Client: This site mixes exposed hydrophobic side chains with acidic and basic ones, so an antibody has to cover greasy surface while accommodating the charges beside it. The target is a STAS/SEC14 domain-containing protein from Bacteroidota.

Target sequence: MKFNTKNNLDRVICKTEYQEENNWIFCDWEGYANVDAIKSWGLDFTDLVKKTKCPYLLNDDSKSTGPWTQAMDWIESVLIPKVIEAGLKYYAHVVSQNTFSEMSAKELNMNIGGHLEMATFKTVEEAKEWLKSKQA

Starting antibody Fv: VH: EVQLVQSGAEVKKPGASVKVSCKASGYTSSILDTHWVRQAPGQGLEWIGGIYPFFGTTKYRRKFQGRVTMTADTSTSTVYMELSSLRSEDTAVYYCTRPNAAYVGGALAYWGQGTLVTVSS VL: DVQVTQSPSSLSASVGDRVTITCRSSQSLLDDFGVNFLSWYLHKPGKAPQLLIYGASNRASGVPDRFSGSGSGTDFTLTISSLQPEDFATYYCLQTLGGRGTFGQGTKVEIK

In silico complex, binder last:
Amino acid sequence: MKFNTKNNLDRVICKTEYQEENNWIFCDWEGYANVDAIKSWGLDFTDLVKKTKCPYLLNDDSKSTGPWTQAMDWIESVLIPKVIEAGLKYYAHVVSQNTFSEMSAKELNMNIGGHLEMATFKTVEEAKEWLKSKQA
Amino acid sequence: EVQLVQSGAEVKKPGASVKVSCKASGYTSSILDTHWVRQAPGQGLEWIGGIYPFFGTTKYRRKFQGRVTMTADTSTSTVYMELSSLRSEDTAVYYCTRPNAAYVGGALAYWGQGTLVTVSS
Amino acid sequence: DVQVTQSPSSLSASVGDRVTITCRSSQSLLDDFGVNFLSWYLHKPGKAPQLLIYGASNRASGVPDRFSGSGSGTDFTLTISSLQPEDFATYYCLQTLGGRGTFGQGTKVEIK
Repeated sequence: MKFNTKNNLDRVICKTEYQEENNWIFCDWEGYANVDAIKSWGLDFTDLVKKTKCPYLLNDDSKSTGPWTQAMDWIESVLIPKVIEAGLKYYAHVVSQNTFSEMSAKELNMNIGGHLEMATFKTVEEAKEWLKSKQA
Repeated sequence: EVQLVQSGAEVKKPGASVKVSCKASGYTSSILDTHWVRQAPGQGLEWIGGIYPFFGTTKYRRKFQGRVTMTADTSTSTVYMELSSLRSEDTAVYYCTRPNAAYVGGALAYWGQGTLVTVSS
Repeated sequence: DVQVTQSPSSLSASVGDRVTITCRSSQSLLDDFGVNFLSWYLHKPGKAPQLLIYGASNRASGVPDRFSGSGSGTDFTLTISSLQPEDFATYYCLQTLGGRGTFGQGTKVEIK
């Protein structure tokens, strides 16, 4: 199961796939993601978690140039509750290298009362190792 | 479970400032947004503002703009609220509070024990 | 600022009574994704407020079934289906649209 997300210029900016062989959902972001695109992705991602019952997200934001921080109020108040309800348990986020991500990537680690663990990583390899450690 | 523990009661004179701390423990860290709410004697609950450490931003109710400052120390999981130019009508119990990430709409699920701030001459 | 008005300001009731409290917002609290940014709280003197209802209609964990919330947009209702002795308290609605809060003025529920 997979889907693509497009920005307001009709460019694919995220490819999302349930990787059955790894047992996680992989999101591969590239380019500029406007807030409405992030919201559209969030709804489709929530549906994918429900359909696959996969509790693991590998979110690779390393090639993104968009200001993800502009969507964070919505992410915290709407998306996170919805994905927790859908069954997400572990969220590994690979940080973007752009200026806004460097400023805002300072030590984002969340442990949400046993509902959802979120962690940030500089490389996809570190994020994968962390997810594998949770799958034991 | 999340626990929010606030600093102790304060007695202040008009014109002074007060700084109240709120330390979080449990699985939820100080990364999530923290809000401050007060109740003056005989009055209802009043939202003062919130701090969003992830965004590095604050949002204050307009009547407190210019008198309130909220800060966070993520290394100690502690949030602070400082209220300056105190008046007798600032006498209240001050609560820190946080949403539950599993609940939509930013509903305030976790509450500190409250801190009584008394402003008197 | 979003304004929020509760009704009534107070009421007297007996154990077992059905109680309804209303909350009206000056603007819609329903976002583009179907979430209502309204919550309900119980508050007793000397205690911190307790969340009862989030997202207009969802009971928080541990809240008894006698509490229910309804409404959407600008008009919201909290219902206590059969009032218990521990339910005599002051009730507040809170709007949280845009990460900013406004409490209603409160509704005191007193024993008759």

Consultant: The structures and the changes in binding all come from computation, with no measurement to confirm them. H: and L: mark the antibody's heavy and light chains, and target residues have no prefix. Numbering runs sequentially along each chain and follows no antibody scheme.

Client: What does L:F33E do in CDR-L1?

Consultant: Predicted affinity decreases sharply. The phenylalanine lies against K39, L43 and W74, but the glutamate design cannot be placed reliably on the target, so its contacts are unknown. Losing the ring's hydrophobic contact may be more than this particular interface can absorb. The start remains the working design.

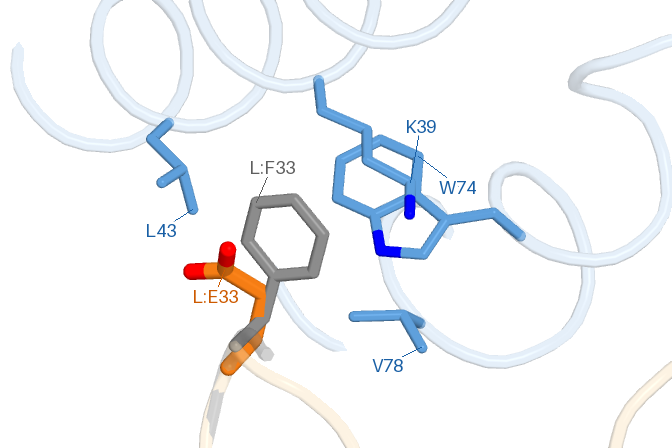
L:F33E is shown with the old side chain in gray, the new one in orange, and target residues K39, L43, W74 and V78 in blue. Dashes in these pictures mark polar contacts in a single prediction; the description keeps to bonds found in a majority of the models.

Client: How about H:F54M in CDR-H2?

Consultant: This design is a better predicted binder. The phenylalanine touches M72, whereas methionine reaches M103 and M110, and H:I31 loses its contact with L108. A flexible chain may suit this spot better than a rigid ring. H:F54M enters the working design.

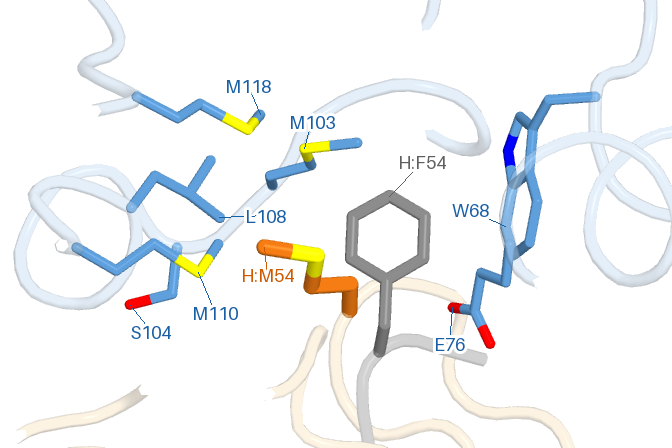
H:F54M is shown among target residues including M103, L108 and M110.

Client: What happens with L:F33D?

Consultant: It is predicted to bind far worse. Aspartate removes the ring that meets K39, L43 and W74, and no dependable bound arrangement emerges to show what takes its place. As with glutamate, I infer that the interface at this stage leans heavily on that ring. L:F33 stays.

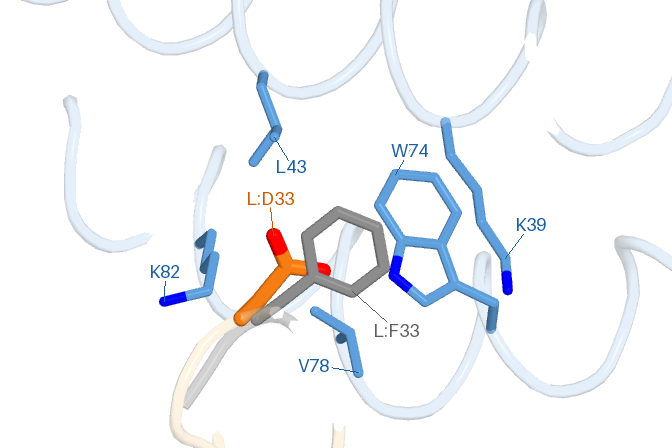
L:F33D is laid onto the earlier design's pose, beside target residues K39, L43, W74, V78 and K82.

Client: And H:D33S, in CDR-H1?

Consultant: Predicted affinity increases greatly. The aspartate sits close to E76, putting two negative charges together. Serine is neutral and hydrogen bonds to E76 through both its hydroxyl and its backbone, so a likely repulsion becomes an attraction. Nearby, H:Y27 gains contact with G114, and H:I31 with M72 and I112, which suggests that the loop settles more closely. The working design now carries H:D33S along with H:F54M.

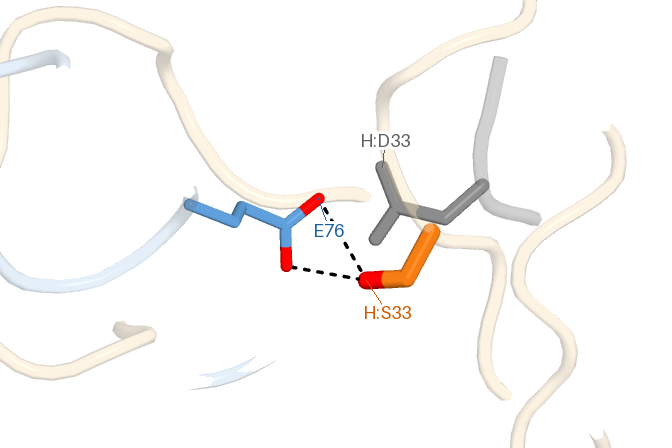
H:D33S is shown beside target residue E76.

Client: How does H:Y103D fare in CDR-H3?

Consultant: It is predicted to be tolerated, with no clear change. Tyrosine only grazes S77 and P81, and so does aspartate. A side chain so little engaged probably has little to lose, even when its chemistry changes this much. The working design keeps tyrosine.

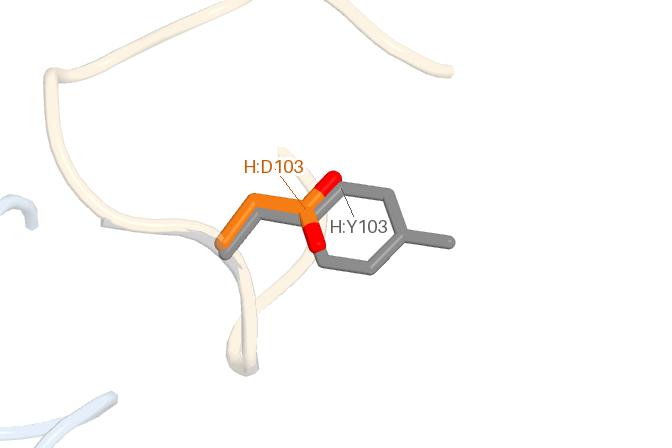
H:Y103D is shown with no target residue close enough to be drawn.

Client: What about H:S33T?

Consultant: That gives a poorer predicted binder. Threonine keeps a side-chain hydrogen bond to E76 but lacks the backbone one that serine makes. H:L32 and H:Y52 also lose contact with E76, and H:I31 with M72. The extra methyl group may disturb the close fit around the glutamate, so a hydroxyl alone seems insufficient. Serine stays.

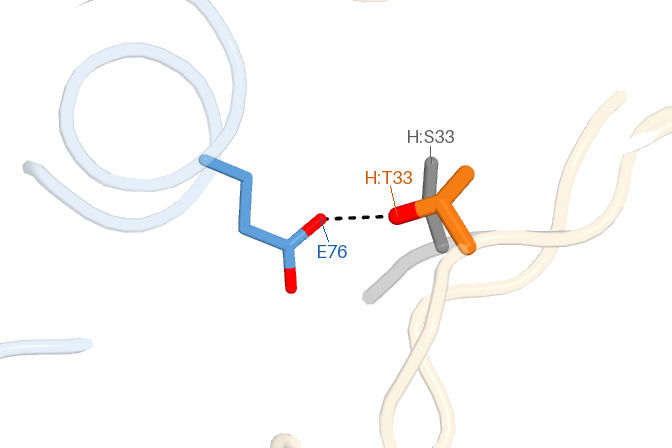
H:S33T is shown next to target residue E76.

Client: In CDR-L3, what comes of L:G98N?

Consultant: Predicted affinity is about the same. Like glycine, asparagine only brushes D73, so the added amide finds no firm partner. Elsewhere, a hydrogen bond from H:T74 to S104 disappears without evident cost. The mutation is not carried forward.

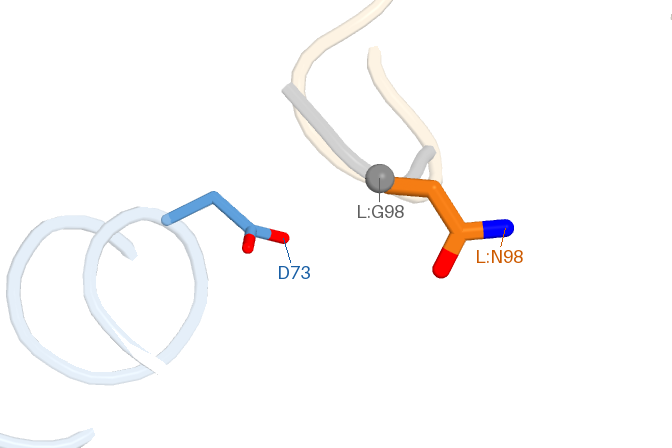
L:G98N is shown near target residue D73.

Client: And H:S29N in CDR-H1?

Consultant: The design is predicted to bind about as well as before. Serine lightly skims M110, N111 and I112, while asparagine hydrogen bonds to the backbone of N111. The bond between H:T74 and S104 is lost. These changes may offset each other, or the new bond may simply replace one with water. The working design retains H:S29.

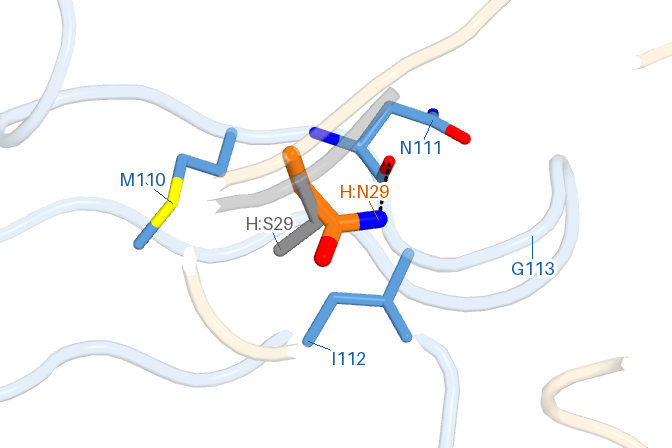
H:S29N is shown alongside target residues M110, N111, I112 and G113.

Client: What is the effect of H:M54K in CDR-H2?

Consultant: It is predicted to be advantageous. Methionine rests against M110, whereas lysine has no persistent target contact. H:Y52 gains a hydrogen bond to D73, but H:I31 loses contact with M72, and the hydrogen bonds from H:T74 to S104 and H:S77 to K106 go too. These contacts do not readily explain the gain. Possibly a flexible, positive side chain benefits from the nearby acidic E107 without pairing steadily with it. Lysine replaces methionine in the working design.

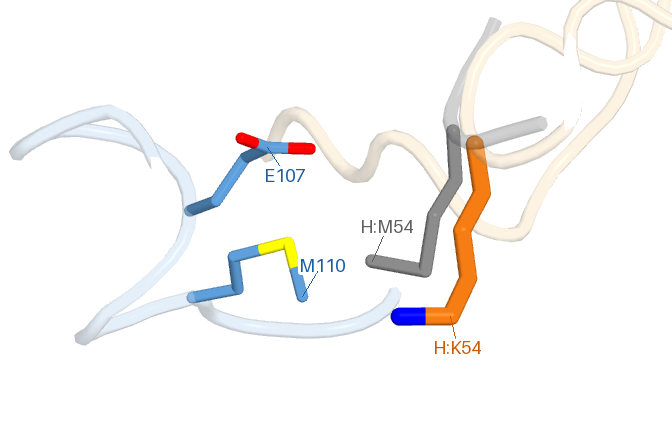
H:M54K is shown with target residues E107 and M110.

Client: How does H:A102I compare, in CDR-H3?

Consultant: Predicted affinity is essentially unchanged. Alanine touches H115, and isoleucine keeps that contact while reaching I84. H:I31 also regains M72, and H:S77 its hydrogen bond to K106. There appears to be room for a larger hydrophobic group, but the extra contact brings no clear benefit, so alanine stays.

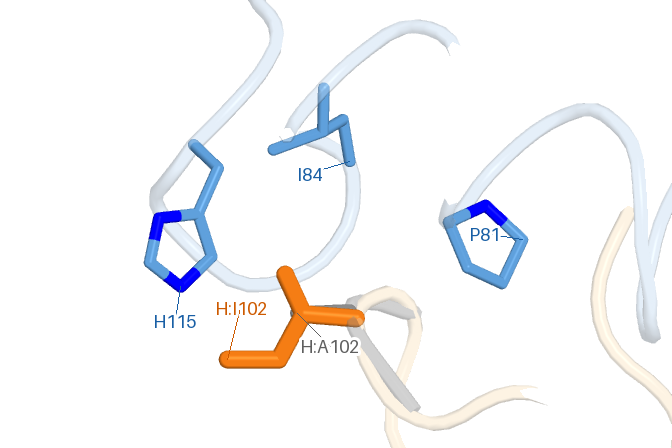
H:A102I is shown among target residues P81, I84 and H115.

Client: What does L:G99H do in CDR-L3?

Consultant: It is predicted to be neutral. Glycine hardly meets D73, while histidine lies against D73 and E76 and hydrogen bonds to E76 and the D73 backbone. H:Y52 adds bonds to the backbones of M72 and D73. The contacts alone would suggest a gain, but the cost of stripping water from these polar groups may cancel it. The working design keeps glycine.

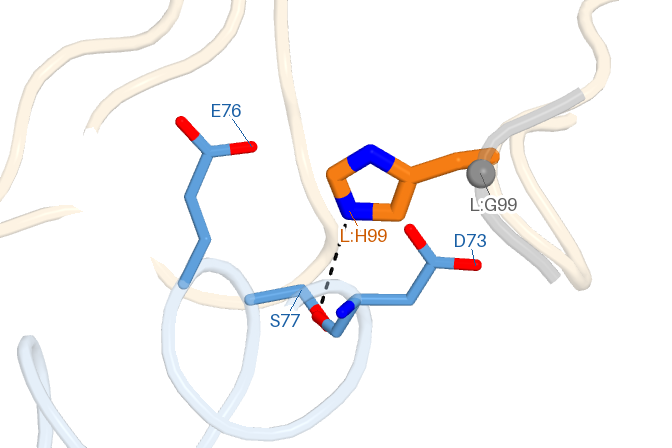
L:G99H is shown beside target residues D73, E76 and S77.

Client: And histidine at the neighboring position, L:G98H?

Consultant: This design is neither a better nor a poorer predicted binder. Histidine stays at the fringe of D73, as glycine and asparagine do. Elsewhere, H:K54 forms a salt bridge with E107 and H:S77 a hydrogen bond to K106, with no net effect. The position seems permissive, and the mutation is left out.

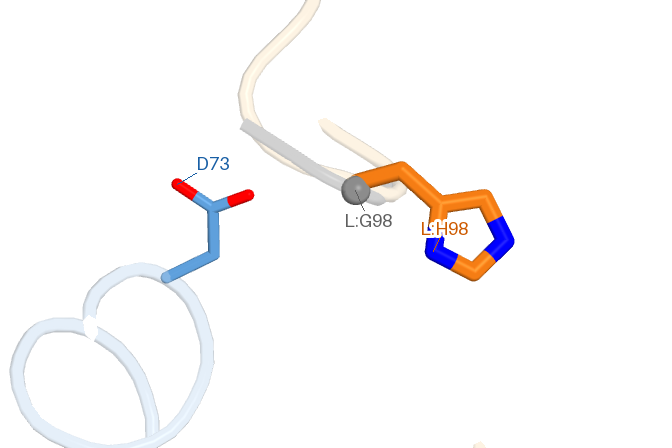
L:G98H is shown near target residue D73.

Client: What does L:F33D do in the current working design?

Consultant: Here it is predicted to be tolerated, with binding about the same. In place of the ring's contacts with K39, L43 and W74, aspartate hydrogen bonds to W74 and sits against W74 and V78. The same mutation is predicted to be severely damaging in the design that lacks H:D33S and H:M54K. Perhaps the revised heavy chain holds the complex well enough for CDR-L1 to adapt, though neither mutation can be credited alone. With no gain from aspartate, L:F33 stays.

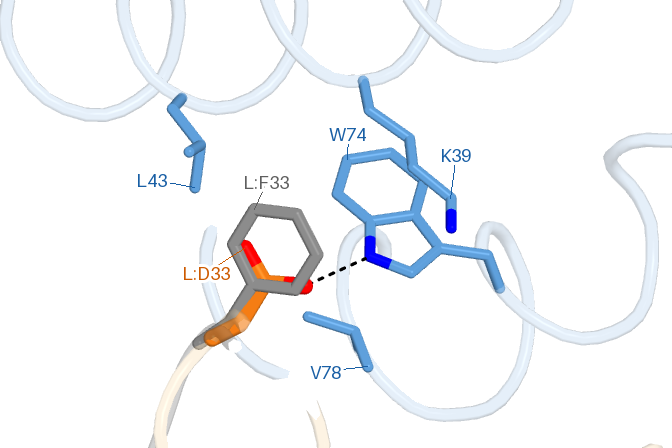
L:F33D is shown with target residues K39, L43, W74 and V78.

Client: How about H:N100D in CDR-H3?

Consultant: Predicted affinity holds about level. Asparagine and aspartate both make only glancing contact with H115, so the new charge apparently finds no strong partner. L:F37 gains contact with V78 without shifting the outcome. The mutation is not adopted.

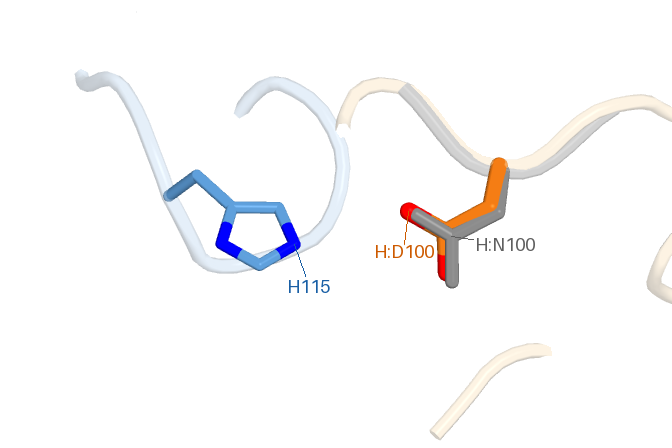
H:N100D is shown near target residue H115.

Client: Where does that leave the working design?

Consultant: It is the best overall and is predicted to bind far better than the start. It differs by H:D33S and H:F54K, the latter reached by way of methionine.

Final design: VH: EVQLVQSGAEVKKPGASVKVSCKASGYTSSILSTHWVRQAPGQGLEWIGGIYPKFGTTKYRRKFQGRVTMTADTSTSTVYMELSSLRSEDTAVYYCTRPNAAYVGGALAYWGQGTLVTVSS VL: DVQVTQSPSSLSASVGDRVTITCRSSQSLLDDFGVNFLSWYLHKPGKAPQLLIYGASNRASGVPDRFSGSGSGTDFTLTISSLQPEDFATYYCLQTLGGRGTFGQGTKVEIK

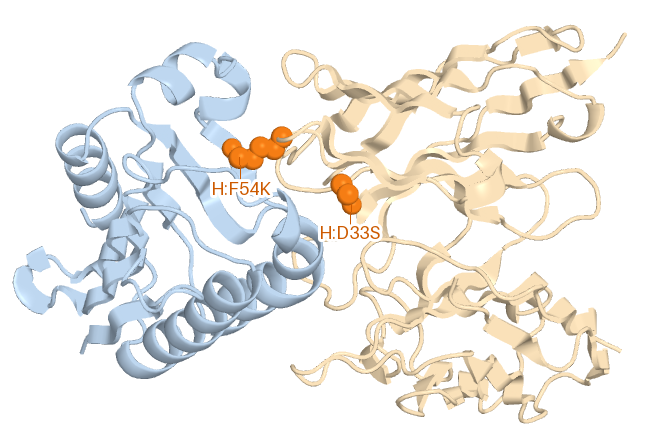
The whole final complex is shown with the target in pale blue, the binder in pale orange, and the side chains that differ from the start as orange spheres.

Client: So what does this target want from a binder?

Consultant: The predictions chiefly favor a small, neutral hydrogen-bond donor facing E76. H:S33 fills that role, with H:L32, H:Y52 and H:P99 around the same glutamate. Neighboring D73 takes a hydrogen bond from H:Y52 and a salt bridge from H:K59. At H:54, the predictions prefer lysine to methionine and methionine to phenylalanine.

Hydrophobic contacts surround this polar center in the confidently modelled final interface. H:F55 meets T69 and M72, H:I31 meets M118, H:A101 meets I112, H:V104 meets P81 and L:V35 meets V78, although no mutation tests these individually. Phenylalanine is the safer choice at L:33, against K39, L43 and W74, because aspartate there is tolerated only with the revised heavy chain.

The predictions argue against a negative charge or a branched threonine at H:33, and against assuming that a mutation behaves alike in every background. They also give no reason to add bulk or hydrogen bonds at H:29, H:102, L:98 or L:99, where the substitutions leave predicted affinity about the same.